Interviewer: The site on this divalent cation tolerance protein mixes greasy helical side chains, exposed aromatic rings and charges of both signs. How does a nanobody cover the nonpolar parts while satisfying the polar groups between them?

The target is: MFSICYVTTPTMIVASTLSKILVQNRRVAACVNIVPSVTSVYEWEGELKEDTECLMIIKTQTSRVKDIIELVKANHPYDCPEIISMPMGEGYVPYLDWISQKTGSRIG

The starting nanobody is: QVQLQESGGGLVQAGGSLRLSCAASGNIFGIIYMGWYRQAPGKERELVAGITRGGDIIYADSVKGRFTISRDNAKNTVYLQMNSLKPEDTAVYYCAVLDKTGTYPRTVNEYWGQGTQVTVSS

Computed backbone of the complex, before any changes:
């Protein structure tokens, strides 16, 4: 089972730092794509906000998603960061196998 | 509003050591990241080392095992101990600090030091 996680960050420094932690240090993600500029539109205290953020698109095994949530929460500047996931559907099998290899096998 | 004071750069022979410091002062709300970056002439600025609020540390592959980042939270200061220096480490070294702005909206204050020159002669 494989998952894509979305995490938004206020700057590229945050996105790059989290990506290196997830992929290299902790090996809980196989790859992170960083979209350098997205517009986040939401209401806050009665005002419409439009913020420029980065979007991290994280590819991993579903069993590692909880580890990603904990690591992002501990290292993200927001008190309540956007950390959401969705299950992957069908994928190119050699790439999915590579995700498993890079994130290790977890039974759970 | 936040000032970064960098120190510790200079000229050193290959194989030598230097220790960089960067102290943040002023209206600090909550530092979430401190890091060191470097830029050699004709090259892009690159990460050297960073440390997060959560205690995770990152290094560029080229400096692993030779450089050590650390911080003193009471003094809002980050350090870079640079050992076994090589001529290719020659660059201007910059401190970067990310400070909170609040819970919402989604923003952070990004501060950069003026840079300190490190020159490693062969």

Designer: It has to match shape and chemistry locally. All structures here are computed, and each outcome is a prediction model's judgment of the interface, not a measurement. Numbering runs sequentially along each chain, without an antibody scheme.

Interviewer: What does Arg106Leu do in the binder's CDR3?

Designer: It ranks worse than the start. Leucine still lies against the target's Tyr42 and Tyr78 and keeps the backbone hydrogen bond to Tyr78, but arginine's salt bridge to Glu53 disappears. Nonpolar contact alone seems insufficient here.

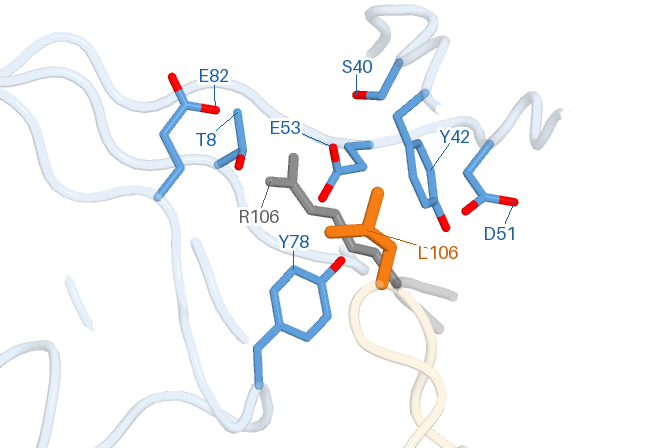
Arg106Leu near the target's Tyr42, Glu53 and Tyr78, with the old side chain gray, the new one orange and target residues blue. These views use one predicted model apiece and draw its polar contacts as dashes; the text counts only contacts that most of the models share.

Interviewer: And Ile58Val/Tyr104Arg, spanning CDR2 and CDR3?

Designer: Computed binding goes up, and this becomes the current lead. Valine preserves isoleucine's contacts with the target's Thr17 and Lys20. Position 104 trades packing against Trp44 for a salt bridge to Asp51, though it also nears the positive Lys49. The bridge may help, but neither mutation is isolated.

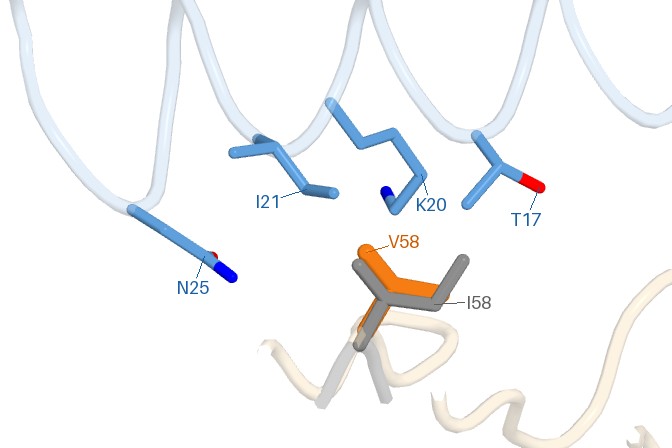
Ile58Val beside the target's Thr17, Lys20 and Ile21.

Interviewer: How does Tyr59Phe/Glu110Asp compare with that lead?

Designer: It ranks far worse. Tyr59 in CDR2 grazes the target's Lys20 and Gln24, and Glu110 in CDR3 grazes Thr11 and Ile13; neither replacement holds a steady contact. The binder also loses Val58's contact with Thr17 and the hydrogen bonds from Asp56 to Asn75 and Asp61 to Gln24, suggesting a wider loosening.

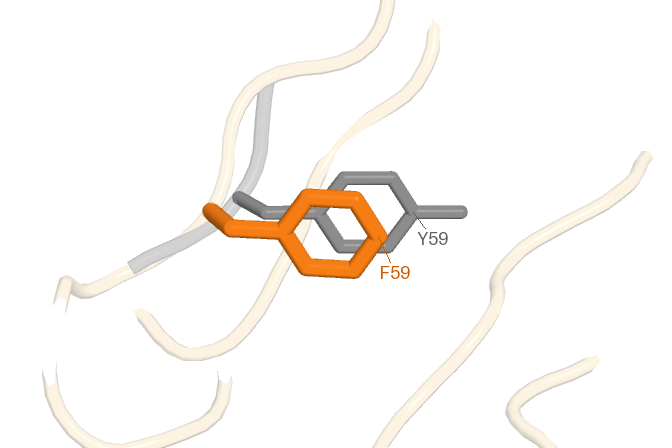
Tyr59Phe, with no target residue close enough to draw.

Interviewer: What about Ile57Gln/Thr107Val?

Designer: The ranking is essentially unchanged, so the lead stays. Position 57 bonds to the target's Asn25 through its backbone, which glutamine can do equally well. Position 107 skims Tyr78 before and after, with valine also brushing Pro10 and Asp51.

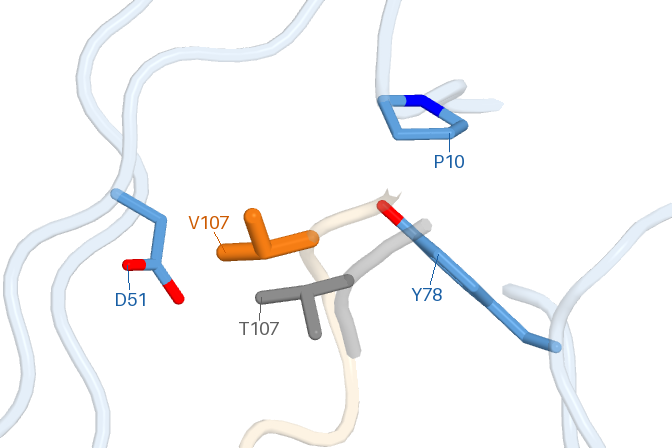
Thr107Val near the target's Pro10, Asp51 and Tyr78.

Interviewer: What comes of Thr52Ile/Tyr59Leu, both in CDR2?

Designer: The pair comes out behind in the prediction. Isoleucine touches the target's Ile21 and Asn75 but lacks threonine's hydroxyl, and both Thr52's and Asp56's hydrogen bonds to Asn75 vanish. Leu59 loses tyrosine's faint contacts. Leaving Asn75 without those partners is a plausible cost, though either mutation could contribute.

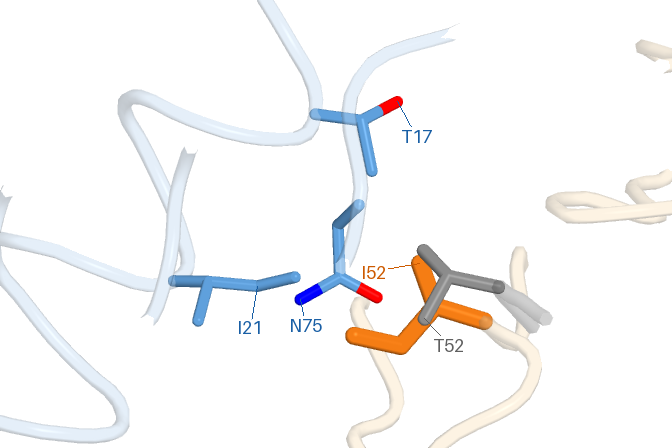
Thr52Ile among the target's Thr17, Ile21 and Asn75.

Interviewer: Does Asn109Asp in CDR3 matter?

Designer: Computed binding holds level, and it is not carried forward. Neither residue makes lasting contact with the target, so the added charge presumably has little to act on.

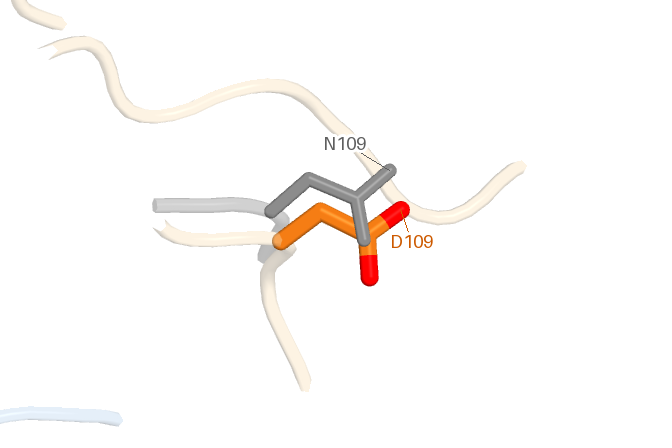
Asn109Asp, with no target residue near enough to show.

Interviewer: How does Asp56Tyr fare in CDR2?

Designer: It is a poorer predicted binder. Aspartate forms a salt bridge with the target's Arg26 and a hydrogen bond with Asn75. Tyrosine gives up both, keeps the Ile21 contact and bonds to Asn25. The binder's Ile57 also loses its backbone bond to Asn25, and framework Leu47 leaves Lys20. In this lead, the exchange apparently doesn't pay.

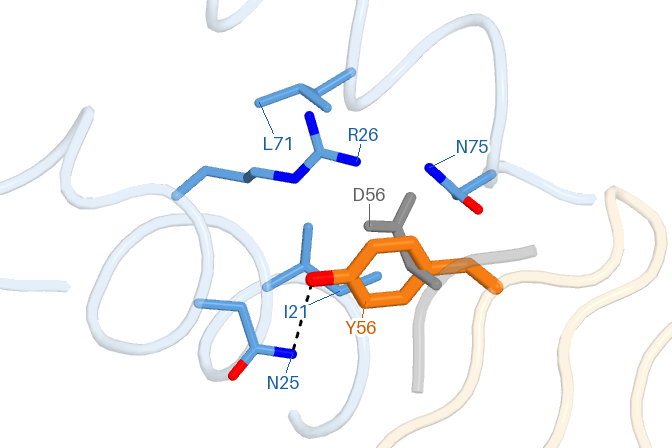
Asp56Tyr with the target's Ile21, Asn25, Arg26 and Asn75.

Interviewer: And reversing a charge with Arg106Asp?

Designer: Computed binding goes down. Arginine's packing against the target's Tyr42 and Tyr78 is lost, along with the backbone bond, and aspartate sits near the like-charged Asp51. A short acid seems ill suited here, even though the binder's Lys100 gains contact with Pro77.

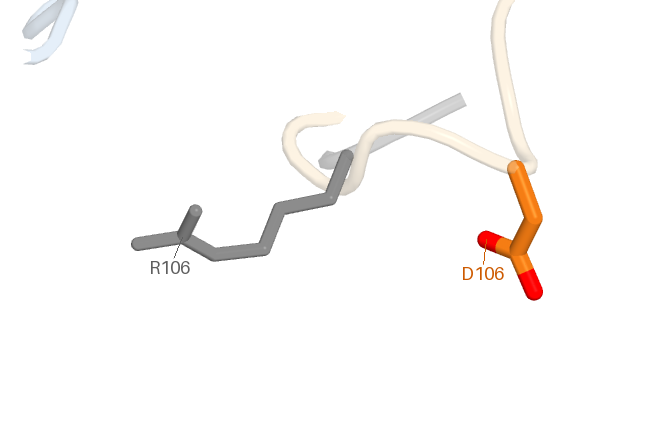
Arg106Asp, with the old binder laid onto the new pose and no target residue close enough to draw.

Interviewer: What happens with Thr52Trp?

Designer: It falls far behind in the prediction. Tryptophan reaches the target's Val14 and bonds to Thr17, but drops the hydrogen bond to Asn75. In CDR3, Arg104 loses its bridge to Asp51 and Arg106 its backbone bond to Tyr78. I infer that the bulky ring disturbs how the binder sits.

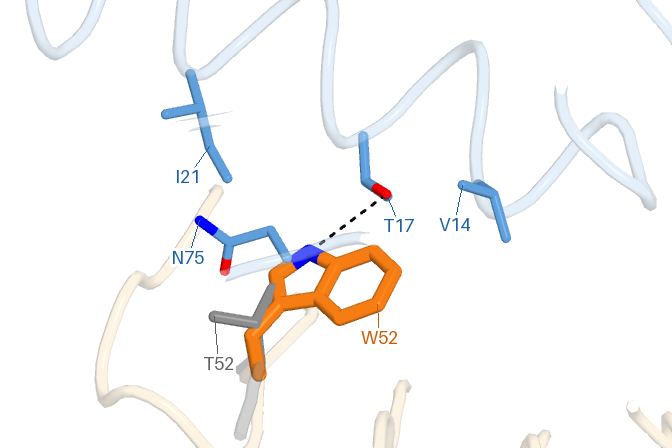
Thr52Trp beside the target's Val14, Thr17 and Asn75.

Interviewer: Next is Tyr33Trp/Ile57Leu, in CDR1 and CDR2.

Designer: That ranks worse. Tryptophan retains tyrosine's contacts with the target's Ile13 and Thr17 and adds a hydrogen bond to Thr17, while Leu57 keeps the backbone bond to Asn25. These contacts don't explain the decline.

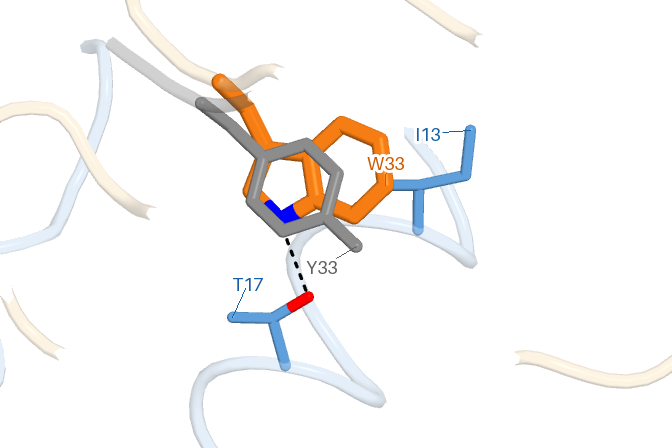
Tyr33Trp next to the target's Ile13 and Thr17.

Interviewer: What about Arg104Asn alone?

Designer: Predicted binding drops. The shorter, neutral asparagine only brushes the target's Tyr42 and Asp51, forming no salt bridge. That suggests arginine's pairing with Asp51 is worth its closeness to Lys49.

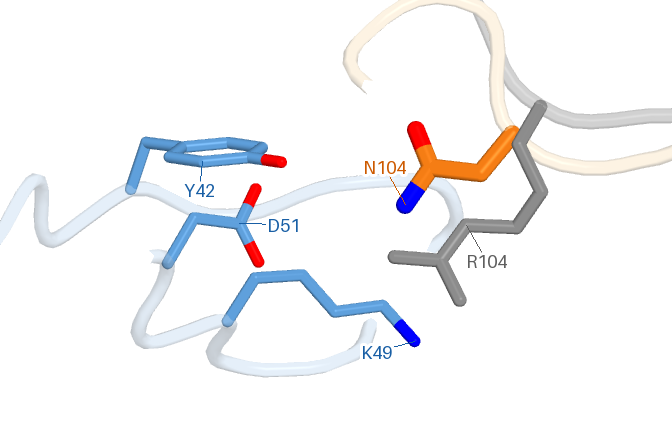
Arg104Asn near the target's Tyr42, Lys49 and Asp51.

Interviewer: And Tyr33His/Gly54Glu?

Designer: This is a much poorer predicted binder. Histidine keeps the target's Thr17 but loses Ile13. Glutamate adds a side chain where glycine skims Ala74 and Asn75, yet only grazes those and Arg26. The pose shifts, and despite new contacts elsewhere, the binder's Thr52 and Asp56 both lose their bonds to Asn75. Either mutation could be responsible.

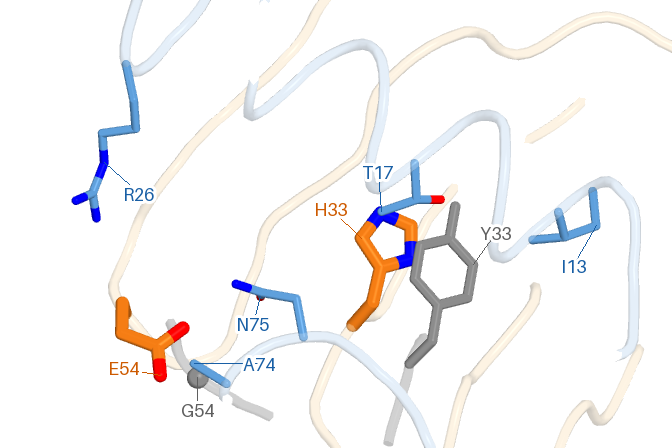
Tyr33His/Gly54Glu with the target's Ile13, Thr17, Arg26, Ala74 and Asn75.

Interviewer: Where does Tyr59Phe/Pro105Val land?

Designer: About level with the current lead, which stays. Phe59 keeps tyrosine's light contacts this time. In CDR3, position 105 moves from the target's Trp44 to Asp79, and Arg104 loses its bridge to Asp51 but also leaves Lys49. Since Phe59 is tolerated here, Glu110Asp becomes the likelier suspect in the earlier pair, without being proven.

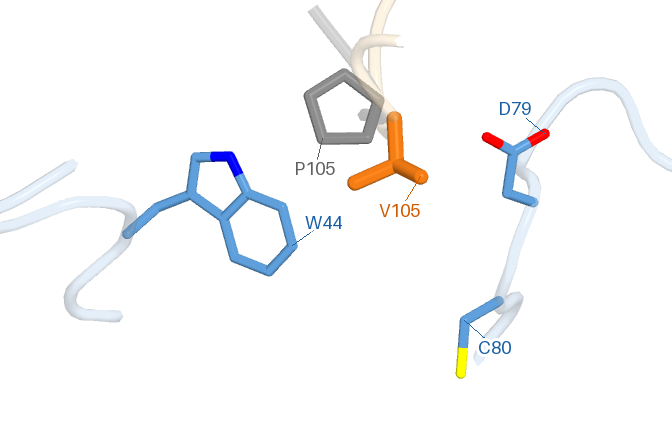
Pro105Val near the target's Trp44 and Asp79.

Interviewer: What does Ile32Phe do in CDR1?

Designer: It comes out ahead in the prediction and becomes the current lead. Isoleucine rests only on the target's Pro77, whereas phenylalanine also reaches Val14, Asn75 and His76. The broader nonpolar face probably fills this spot better. The binder's Arg104 also sits clear of Lys49.

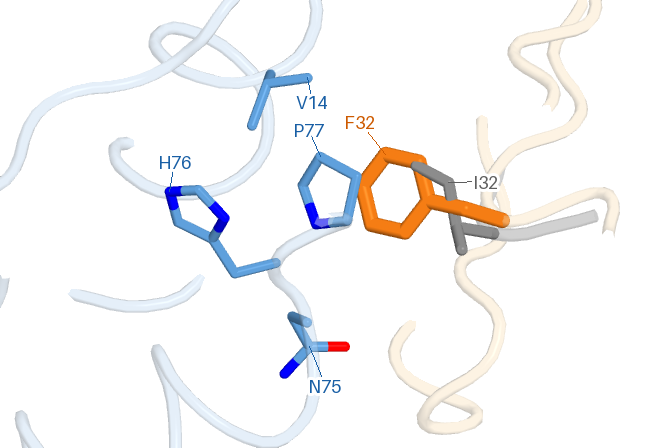
Ile32Phe among the target's Val14, Asn75, His76 and Pro77.

Interviewer: From there, Phe32Tyr/Thr103Ile?

Designer: Computed binding goes down. Tyrosine keeps the ring's contacts and adds a hydrogen bond to the backbone of the target's Asn75. Position 103 in CDR3 only skims Trp44 either way. Burying a hydroxyl can cost more than its bond returns, but the contacts reveal no clear cause.

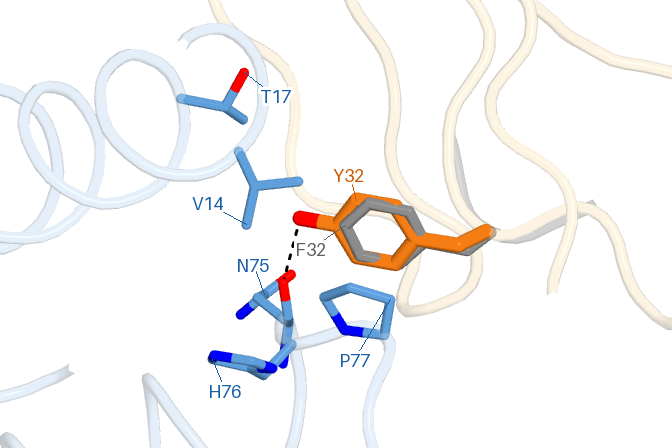
Phe32Tyr with the target's Val14, Asn75, His76 and Pro77.

Interviewer: How about Arg106Lys/Glu110His?

Designer: The pair ranks worse. In this lead, Arg106 bridges the target's Glu53 and Glu82 and bonds to Thr8. Lysine keeps the tyrosine contacts and the Glu53 bridge but misses Glu82 and Thr8, perhaps because it lacks arginine's broad, branched tip. His110 also touches Ile13 less than glutamate does, so the loss may be shared.

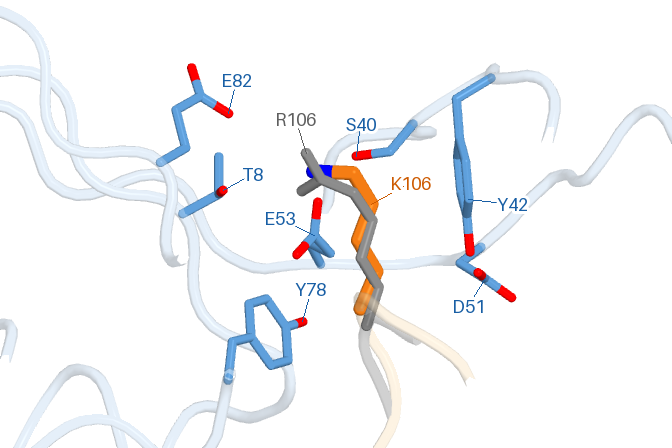
Arg106Lys near the target's Thr8, Tyr42, Glu53, Tyr78 and Glu82.

Interviewer: And Phe32Tyr/Tyr33Trp together?

Designer: They make a poorer predicted binder. Tyr32 bonds to the target's Asn75 backbone but loses Val14, Trp33 adds its bond to Thr17, and the binder's Arg104 approaches Lys49 again. Each mutation has now appeared in two losing pairs, so their extra hydrogen bonds show no evident benefit.

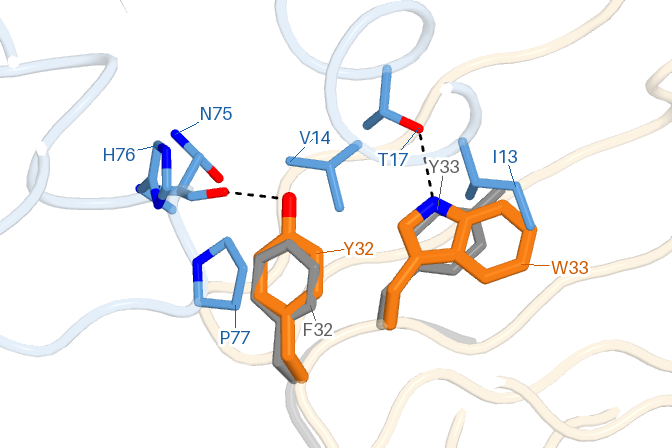
Phe32Tyr/Tyr33Trp beside the target's Ile13, Val14, Thr17, Asn75 and Pro77.

Interviewer: What results from Phe32Val/Asp56Tyr?

Designer: Computed binding goes up, making this the current lead. Valine touches only the target's Pro77. Tyr56 abandons aspartate's salt bridge and hydrogen bond and lies against Ile21, Asn25 and Arg26. Although the binder's Ile57 loses its bond to Asn25, Arg53 in CDR2 gains backbone bonds to Pro77 and Tyr78. The smaller valine may give Arg53 room. Asp56Tyr alone ranks worse in the earlier lead, so the credit belongs to the combination.

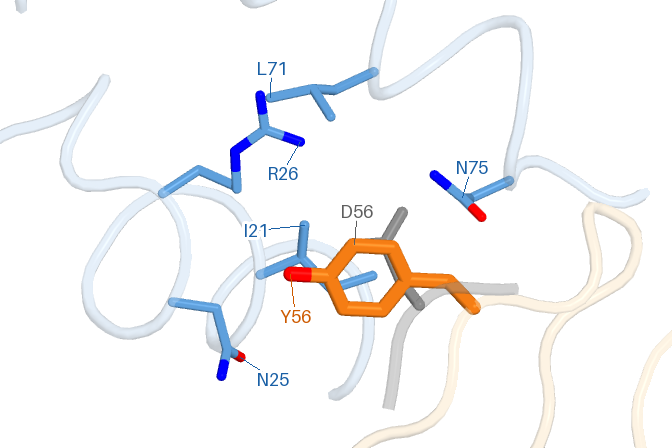
Asp56Tyr with the target's Ile21, Asn25 and Arg26.

Interviewer: And Pro105Ser on that design?

Designer: It ranks far worse. Proline nestles against the target's Tyr42 and Trp44, while serine merely grazes Tyr78. The binder's Arg104 loses its Asp51 bridge, and Tyr56 shifts from Asn25 toward Leu71 and Asn75. The earlier valine variant loses that bridge too without falling behind, so the likelier problem is serine's lack of nonpolar bulk.

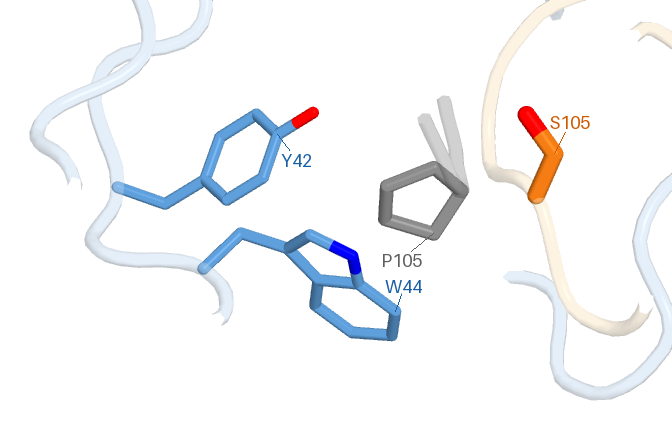
Pro105Ser near the target's Tyr42 and Trp44.

Interviewer: Which design is best overall?

Designer: The one carrying Ile32Val/Asp56Tyr/Ile58Val/Tyr104Arg. It ranks far better than the start, with a confidently predicted interface.

Its sequence is: QVQLQESGGGLVQAGGSLRLSCAASGNIFGIVYMGWYRQAPGKERELVAGITRGGYIVYADSVKGRFTISRDNAKNTVYLQMNSLKPEDTAVYYCAVLDKTGTRPRTVNEYWGQGTQVTVSS

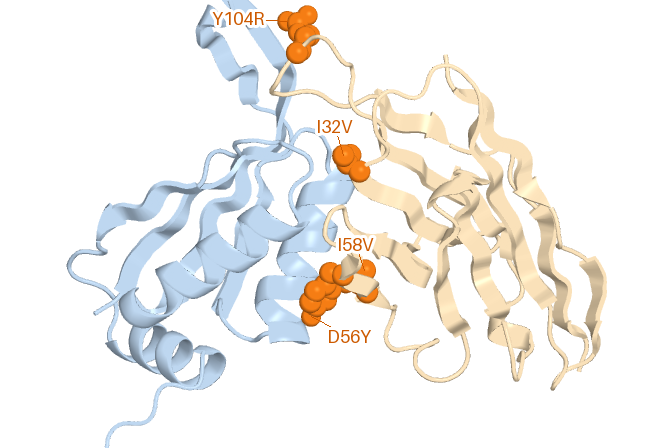
The whole final complex, with the target pale blue, the binder pale orange and side chains that differ from the start as orange spheres.

Interviewer: So what does this target want from a binder?

Designer: In CDR3, the predictions favor arginine at 106, lying along the target's Tyr42 and Tyr78 and reaching Glu53 and Glu82. They also favor arginine over asparagine at 104, facing Asp51, and a nonpolar residue at 105, with proline against Trp44.

In CDR2, they favor small, polar Thr52 bonding to the target's Asn75, with Gly54 kept alongside and Arg53 bonding to the backbone from His76 to Tyr78. The binder's Tyr33, Val58, Leu98 and Trp112 cover the helical surface from Ile13 to Ile21. Positions 32 and 56 are best chosen together: phenylalanine with aspartate does well, and valine with tyrosine ranks higher still.

Positions 57, 107 and 109 appear tolerant. The predictions argue against bulk at 52, serine at 105 and an acid or leucine at 106, and less directly against replacing Tyr33 or Glu110. An added hydrogen bond is not by itself a reason to expect stronger binding.